Engineer: The target is a nuclear transport factor 2 family protein from Sphingomonas: MRGNMSHAGMFEQYMAAFNAGDADRYARFYAPQIRFRNGASTELVGPAAIVDYYRSFAGRMSRVIEVRAVAWGERAFAAALASRFTVLADKVPFGGGMLGAGDRVHLESMALYELDGAQFARIEATTLTRRIERREETSQ

The starting antibody Fv, numbered sequentially along each chain, is: VH: EVQLVESGGDLVKPGGSLKLSCAASRFTFSTYAMSWVRQTPDKRLEWVATIYQDESNTYYPDSVKGRFTISRDNAKNTLYLQMSSLRSEDTAMYYCARQRQMVMDYWGQGTSVTVSS VL: DVVMTQTPLSLPVSLGDQASISCRSSQSYVDEFGFSMLHWYLQKPGQSPKVLMYKVNERASGVSDRFSGSGSGTDFTLKISRVEAEDLGVYFCSQAYNGRTTFGAGTKLELK

Predicted structure:
């Protein structure tokens, strides 16, 4: 019970820092040799690589993650996540297409977080669904 | 601009060994994953090895697994490839490459390895 | 094991032509956005490869907007709207997955 409560507080703080775009704060939750995999093709090691990955979107997209459900374990937990990206610039390349300012990308994903003390040693996530919402659909 | 300079290529007989080096500069070497890629005489590219910032986290294709060892010295900004049990099919130009977000965004000029009897 | 198939292997052109190069993968790999980790490299004569295009359609720094990429799933295309002499060389597609990279056999873009 106590381990789960401690992990819940940590995860809330991590998500708050992540959603605020505060890399100095959210990166402190990463172990020095954290392994990060998001989808089969994205594999990153270490806090700097993860921060660089998310900063590569800075100025073009913002991201907010909503935690929908969590399954707590002692040394790991899994979360169901809903992510909303808001496109901030025009002519943003997007997987064979192009996005413009005001477009949104909605992801539903599952993520496993493995712990080493109060830090994440591994994060592994996969996207279940993706939906693109164009600005004209939004403003109507 | 990122700079990668390979060295140590040579003519070697089958069954021999060779150690390649790649000197890295003009970027923070210790924060990037690094790879070796070879170009065979038919001009095909083949990924050979990747090492992450964690020096023990390494990946190899089956074609070289058990014969090649990638390593790095972050204090010296140097990447290595130790090759053993060399075969004629290992003849290639060997490139050092930096990985960023699973892309090989900078490549060296290569060092030539010839395995011939 | 992933197999990357490029067609054509040789593409003779005249300067000013449009050019189109196909890449097909045996398996689909995507990042968290659903972007295929499908990249393009150009090796000009006498040079080492250089990254040309990231994640299907994101041009690398300094790459002309004459280059465009498209595709999804397992089928991808690189297009050049007007071929210039500086575009000649060998084009390689690749897919990155699980710490590994697989390259296509290359397409040689050359003058007729």
């Amino acid at each position: 019970m106590r381990g789960n409560m401690s992990h819940a507080g940590m995860f809330e703080q991590y998500m708050a820092a992540f959603n605020a775009g505060d890399a100095d704060r959210y990166a402190r939750f990463y172990a020095p040799q954290i392994r990060f995999r998001n989808g089969a093709s994205t594999e990153l090691v270490g806090p700097a690589a993860i921060v660089d990955y998310y900063r590569s979107f800075a100025g073009r997209m913002s991201r907010v993650i909503e935690v929908r459900a969590v399954a707590w374990g002692e040394r790991a937990f899994a979360a169901a996540l809903a992510s909303r990206f808001t496109v901030l610039a025009d002519k943003v390349p997007f997987g064979g297409g192009m996005l413009g300012a005001g477009d949104r990308v909605h992801l539903e994903s599952m993520a496993l977080y493995e712990l080493d003390g109060a830090q994440f040693a591994r994060i592994e996530a996969t996207t279940l669904t993706r939906r693109i919402e164009r600005r004209e659909e939004t403003s109507q | 601009e990122v700079q990668l300079v390979e060295s140590g290529g040579d003519l070697v007989k089958p069954g021999g060994s060779l150690k390649l080096s790649c000197a890295a500069s003009r970027f923070t070497f210790s924060t990037y994953a690094m790879s070796w890629v070879r170009q065979t005489p038919d001009k095909r590219l083949e990924w050979v090895a990747t090492i992450y910032q964690d020096e023990s986290n390494t990946y190899y294709p089956d074609s070289v697994k058990g014969r090649f060892t990638i390593s790095r010295d972050n204090a010296k900004n140097t990447l290595y490839l130790q090759m053993s049990s060399l075969r004629s099919e290992d003849t290639a130009m060997y490139y050092c490459a930096r990985q960023r977000q699973m892309v090989m965004d900078y490549w060296g000029q290569g060092t030539s390895v010839t395995v011939s009897s | 094991d992933v197999v990357m198939t490029q067609t054509p292997l040789s593409l003779p052109v005249s300067l000013g032509d449009q050019a189109s190069i196909s890449c097909r993968s045996s398996q689909s790999y995507v990042d968290e956005f659903g972007f295929s980790m499908l990249h393009w490299y150009l090796q000009k004569p006498g040079q080492s490869p250089k990254v040309l295009m990231y994640k299907v359609n994101e041009r690398a720094s300094g790459v002309s907007d004459r280059f465009s990429g498209s595709g999804s799933g397992t089928d991808f295309t690189l297009k050049i709207s007007r071929v210039e002499a500086e575009d000649l060389g060998v084009y390689f597609c690749s897919q990155a997955y699980n710490g590994r990279t697989t390259f296509g056999a290359g397409t040689k873009l050359e003058l007729k």

Analyst: Every structure and outcome here comes from computational prediction, with nothing measured in a lab.

Engineer: What happens with VH asparagine 57 to tryptophan in CDR-H2, together with VH glutamine 101 to tyrosine in CDR-H3?

Analyst: The variant ranks far lower than the starting design, which remains the parent. In the parent, VH Gln101 packs against target Tyr53 and hydrogen bonds to target Ser56, while VH Asn57 only grazes target Arg35 and Val45. The variant cannot be placed reliably on the target. Large rings may crowd either site, but neither mutation can be blamed alone.

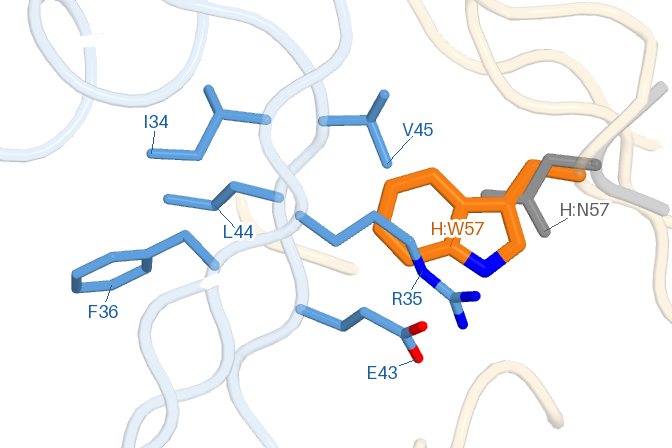
VH asparagine 57 to tryptophan on the parent's pose, with the old side chain gray, the new one orange, and target residues including Arg35, Glu43 and Val45 blue. Here and below, any dashes link polar atoms that lie close in one sampled model; the text counts only contacts that most of the models share.

Engineer: How about VL tyrosine 29 to isoleucine in CDR-L1 and VL glycine 99 to lysine in CDR-L3?

Analyst: That pair is disfavored by the calculation, so it is dropped. VL Ile29 loses the tyrosine's packing against target Ala40. VL Lys99 trades a backbone hydrogen bond to target Glu43 for packing and a salt bridge, but brings positive charge near target Arg37. Elsewhere, VL Glu32 loses its bonds to target Asn38 and Arg63, and VL Asn98 its backbone bond to target Ala40. These losses may outweigh the contacts gained.

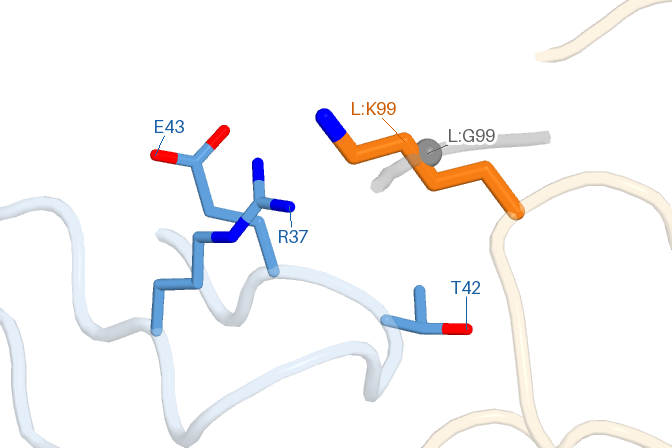
VL glycine 99 to lysine, with target Arg37, Thr42 and Glu43.

Engineer: And VL valine 30 to glutamate with VL glycine 34 to glutamate, both in CDR-L1?

Analyst: They are predicted to be tolerated, ranking about level with the parent, which stays. VL position 30 only brushes target Ser41 either way. VL Glu34 gains a salt bridge to target Arg130 and lies against target Gly95, but those additions bring no evident benefit.

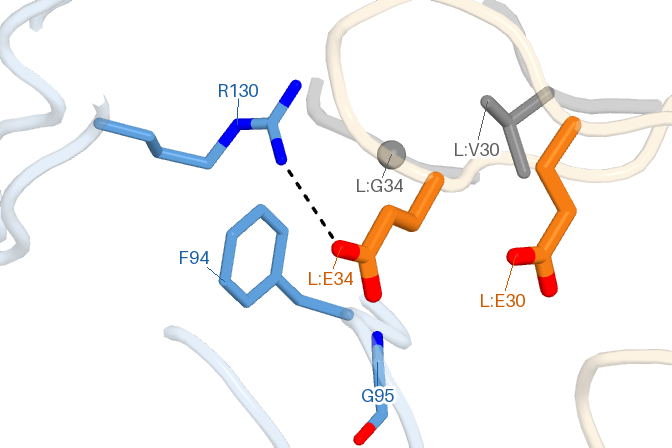
VL glycine 34 to glutamate and valine 30 to glutamate, with target Phe94, Gly95 and Arg130.

Engineer: What about VH asparagine 57 to glutamate, plus VH arginine 100 to glutamate in CDR-H3?

Analyst: This is predicted to be severely damaging. VH Arg100 forms a salt bridge with target Asp52 in the parent, and glutamate would put like charges together. Repulsion is plausible, though there is no dependable pose to inspect and the other mutation may contribute.

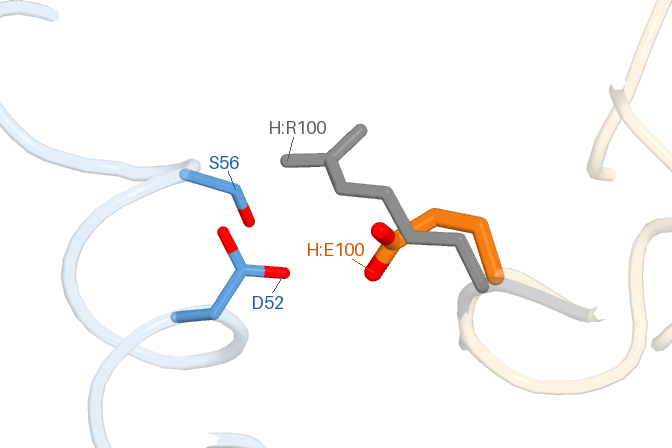
VH arginine 100 to glutamate on the parent's pose, with target Asp52 and Ser56.

Engineer: How does VH tyrosine 52 to methionine in CDR-H2 fare with VL asparagine 98 to arginine in CDR-L3?

Analyst: It ranks higher and becomes the parent. VH Met52 rests against target Glu43 and Val45 just as tyrosine does, so the ring seems dispensable. Where VL Asn98 makes a backbone hydrogen bond with target Ala40, arginine packs against that residue, bonds to its backbone and also pairs backbones with target Ser41. This closer hold on the loop may help despite the like charge of nearby target Arg37, but the credit cannot be divided between the mutations.

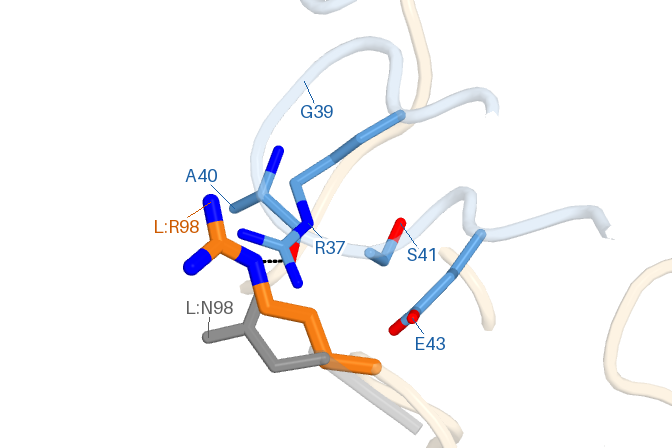
VL asparagine 98 to arginine, with target Arg37, Gly39, Ala40, Ser41 and Glu43.

Engineer: What does VL tyrosine 97 to glycine do in CDR-L3?

Analyst: It is predicted to be tolerated, with essentially no change, and is not kept. VL Tyr97 only skims target Ser41, and glycine is similarly peripheral. VL Tyr29 also stops packing against target Ala40, at no apparent cost.

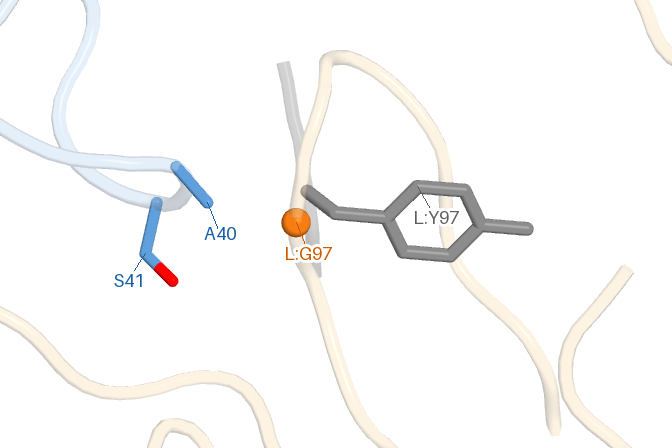
VL tyrosine 97 to glycine, with target Ala40 and Ser41.

Engineer: And VH glutamine 53 to phenylalanine in CDR-H2?

Analyst: The calculation strongly disfavors it. VH Gln53 packs against target Val45, on a strand, and hydrogen bonds to its backbone. A phenylalanine side chain cannot make that bond and needs more room, which may explain why no convincing complex emerges.

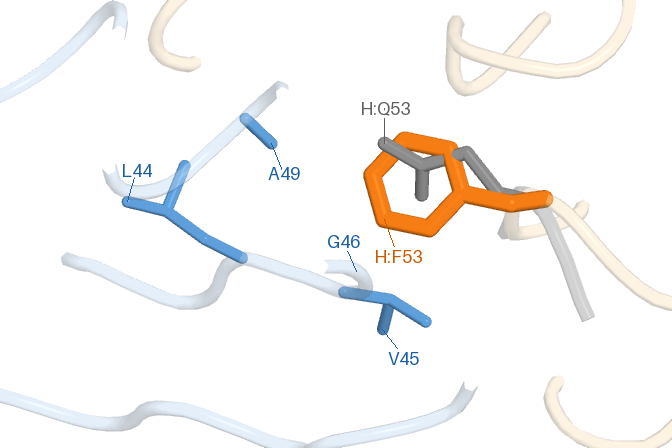
VH glutamine 53 to phenylalanine on the parent's pose, with target Leu44, Val45, Gly46 and Ala49.

Engineer: What about VH arginine 100 to asparagine, with VL alanine 96 to glutamine in CDR-L3?

Analyst: That ranks far lower, and its placement is uncertain. Short, neutral asparagine cannot keep the salt bridge to target Asp52. VL Ala96 hardly meets target Ser41, but a larger residue could disturb its own loop, so the cause is unresolved.

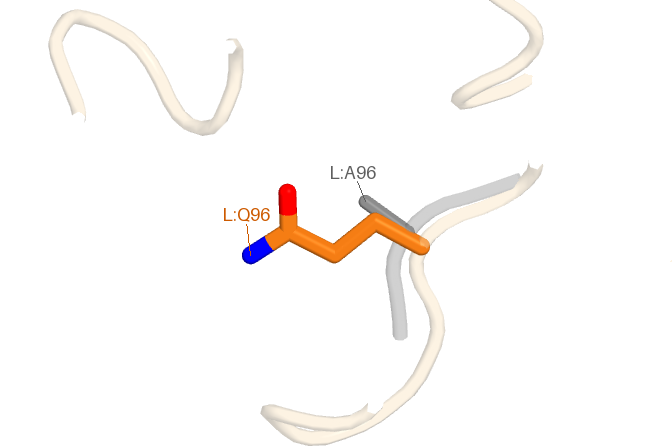
VL alanine 96 to glutamine on the parent's pose.

Engineer: How does VH tyrosine 59 to leucine in CDR-H2 compare?

Analyst: It is predicted to be highly damaging. VH Tyr59 both packs against target Glu43 and hydrogen bonds to it. Leucine has less reach and no hydroxyl, so it is probably a poor partner for that carboxylate, although the variant gives no trustworthy pose.

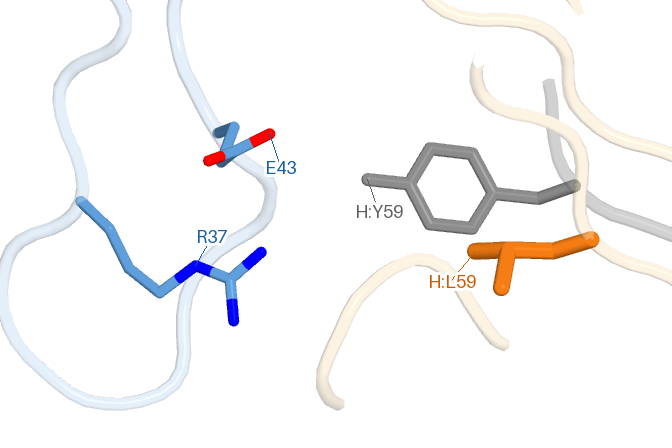
VH tyrosine 59 to leucine, with target Arg37 and Glu43.

Engineer: And VH arginine 100 to methionine, with VL aspartate 31 to alanine in CDR-L1?

Analyst: The pair is heavily disfavored, with no settled docking. Methionine keeps much of arginine's length but offers target Asp52 no charge. VL Asp31 has only marginal contact with target Ser41, Thr42 and Tyr53, making the lost salt bridge the likelier cause, though it is not isolated.

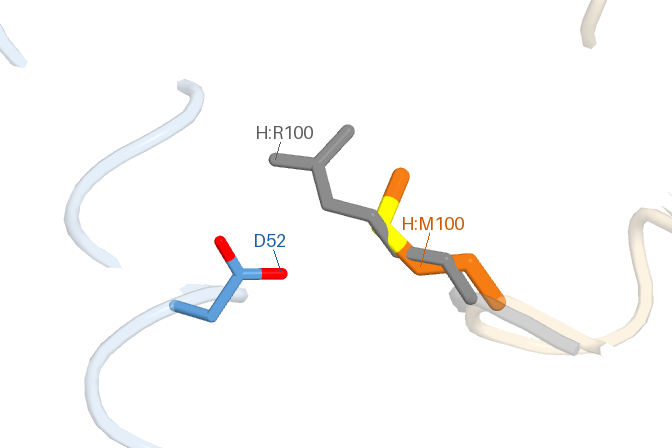
VH arginine 100 to methionine on the parent's pose, with target Asp52.

Engineer: What happens with VL glutamate 58 to valine in CDR-L2?

Analyst: It ranks lower than the parent. VL Glu58 forms a salt bridge with target Arg60 and packs against target Pro93, whereas valine scarcely reaches Arg60. It seems too short to span this patch. New contacts from VH Ser56 to target Arg35 and VL Phe33 to target Met61 do not make up the difference.

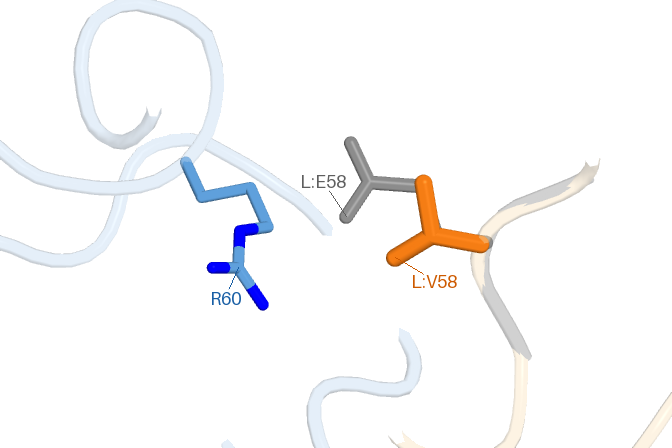
VL glutamate 58 to valine, with target Arg60.

Engineer: And VL lysine 55 to phenylalanine, in the same loop?

Analyst: That is predicted to be very damaging, and no reliable pose results. VL Lys55 only brushes target Gly95 and Gly96, so its contacts do not explain the size of the drop.

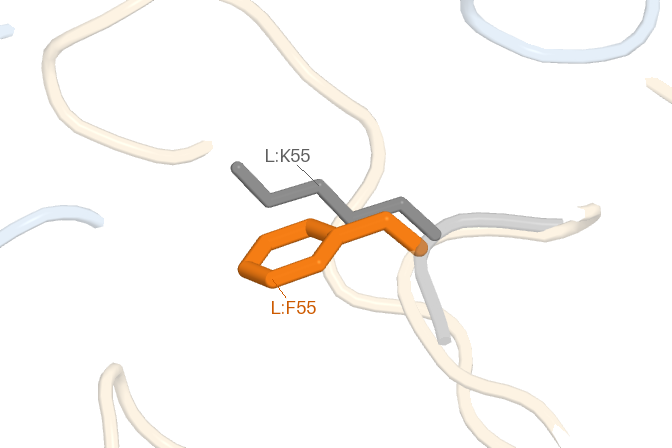
VL lysine 55 to phenylalanine on the parent's pose.

Engineer: What about VH glutamine 101 to glycine?

Analyst: It ranks far lower, again leaving the parent unchanged. In this parent, VH Gln101 hydrogen bonds to target Asp52 and lies against target Tyr53, both on a helix. Glycine removes the side chain and may loosen CDR-H3, either of which could explain the poorly defined complex.

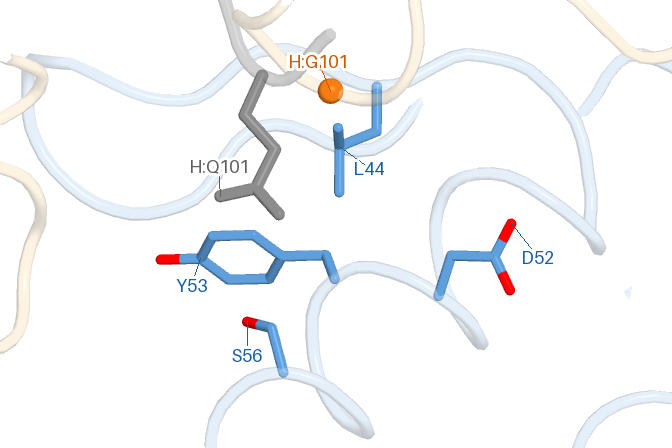
VH glutamine 101 to glycine, with target Leu44, Asp52, Tyr53 and Ser56.

Engineer: How does VL phenylalanine 35 to leucine in CDR-L1 fare?

Analyst: It is favored by the calculation and joins the parent. Phenylalanine sits against target Phe94 and Gly95, while leucine packs against target Phe57 and Pro93 and bonds through its backbone to target Ser41. VL Val30 now pairs backbones with target Ala40 and Ser41, though hydrogen bonds from VH Asn57 to target Glu43 and VL Glu32 to target Asn38 disappear. The smaller hydrophobic side chain may let the loop settle more comfortably.

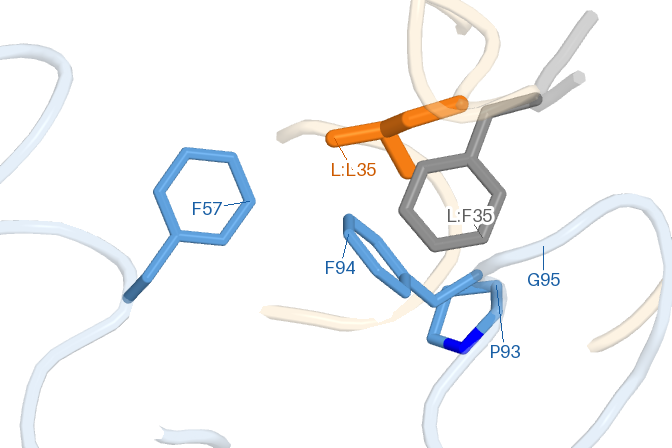
VL phenylalanine 35 to leucine, with target Phe57, Pro93, Phe94 and Gly95.

Engineer: And VH arginine 100 to proline with VL glycine 99 to asparagine?

Analyst: This variant is strongly disfavored and cannot be docked with confidence. Proline removes the salt bridge to target Asp52 and constrains the backbone. VL Gly99 only grazes target Glu43, but its small size or flexibility could matter too.

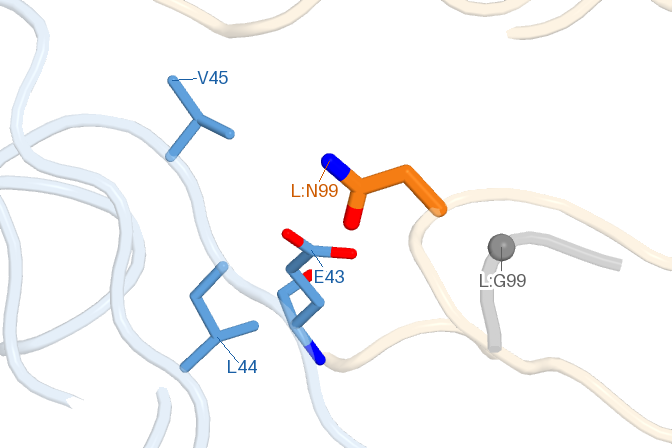
VL glycine 99 to asparagine, with target Glu43, Leu44 and Val45.

Engineer: What about VH asparagine 57 to isoleucine with VL glutamate 58 to phenylalanine?

Analyst: The pair is predicted to be advantageous, and both carry forward. VH Ile57 packs against target Arg35, which asparagine hardly reaches. VL Phe58 gives up the salt bridge to target Arg60 but lies against both that residue and target Pro93. Set beside the valine result, this suggests reach and packing matter more there than charge. Elsewhere, VH Thr31 meets target Ala48 and VH Tyr59 bonds to target Arg35, while VL Val30 trades its backbone pairing for another bond to target Ser41. Neither mutation's share is isolated.

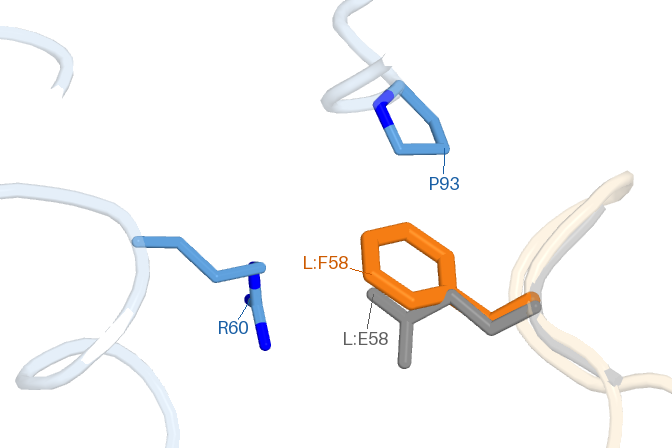
VL glutamate 58 to phenylalanine, with target Arg60 and Pro93.

Engineer: And VL asparagine 57 to phenylalanine in CDR-L2?

Analyst: It ranks higher and becomes the parent. Asparagine only skims target Pro93 and Met98, whereas the new ring packs against Pro93, and VL Phe33 gains contact with target Met61. Aromatic rings often pair well with proline, which may account for the gain.

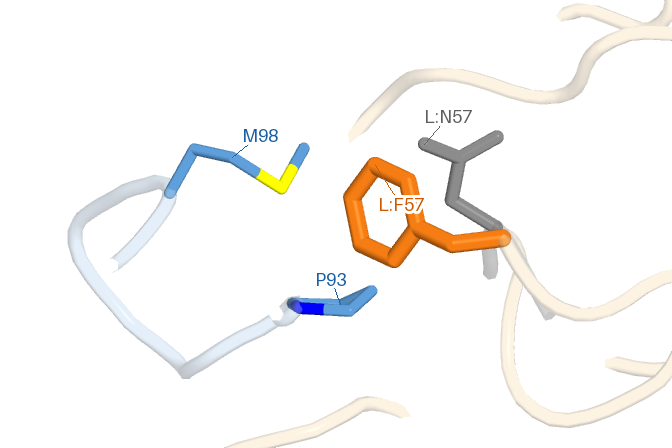
VL asparagine 57 to phenylalanine, with target Pro93 and Met98.

Engineer: Which design is best overall?

Analyst: This latest parent, carrying VH Met52 and Ile57 and VL Leu35, Phe57, Phe58 and Arg98. It ranks far higher than the start and has a confidently predicted interface: VH: EVQLVESGGDLVKPGGSLKLSCAASRFTFSTYAMSWVRQTPDKRLEWVATIMQDESITYYPDSVKGRFTISRDNAKNTLYLQMSSLRSEDTAMYYCARQRQMVMDYWGQGTSVTVSS VL: DVVMTQTPLSLPVSLGDQASISCRSSQSYVDEFGLSMLHWYLQKPGQSPKVLMYKVFFRASGVSDRFSGSGSGTDFTLKISRVEAEDLGVYFCSQAYRGRTTFGAGTKLELK

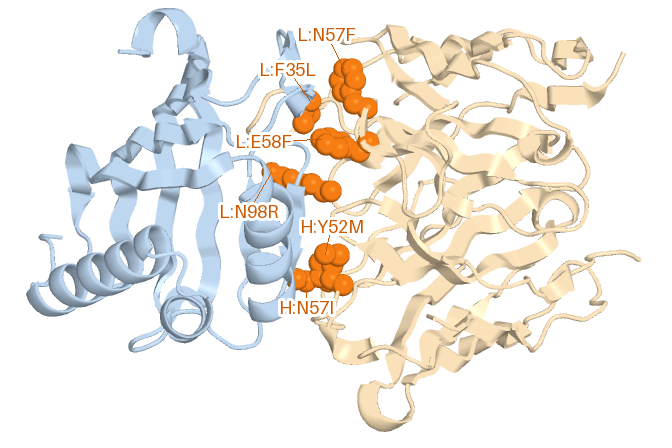
The whole final complex, with the target pale blue, the binder pale orange and side chains that differ from the start as orange spheres.

Engineer: What does this target want from a binder?

Analyst: In VH, the predictions favor keeping the polar anchors. Gln53 bonds to the backbone of target Val45, Tyr59 to target Arg35 and Glu43, and Gln101 to target Asp52 and Ser56. A positive side chain facing target Asp52 also looks important, since every variant replacing VH Arg100 ranks far lower, though each carries a second mutation. Beside these anchors, nonpolar VH Met52 and Ile57 suit the target's strands.

In VL, the predictions favor hydrophobic packing around target Pro93, with leucine at 35 and phenylalanine at 57 and, less certainly, 58. VL Arg98, introduced only as part of a pair, holds the target loop from Gly39 to Ser41. VL Phe33 sits among target Phe57, Met61, Phe85, Phe94 and Leu107, and VL Glu32 pairs with target Arg63, although no variant tests either position.

The predictions argue against stripping hydrogen bonding or charge from the VH anchors, putting a short valine at VL 58, or replacing VL Lys55 with phenylalanine. Variants that add salt bridges at VL 34 or 99 show no predicted advantage.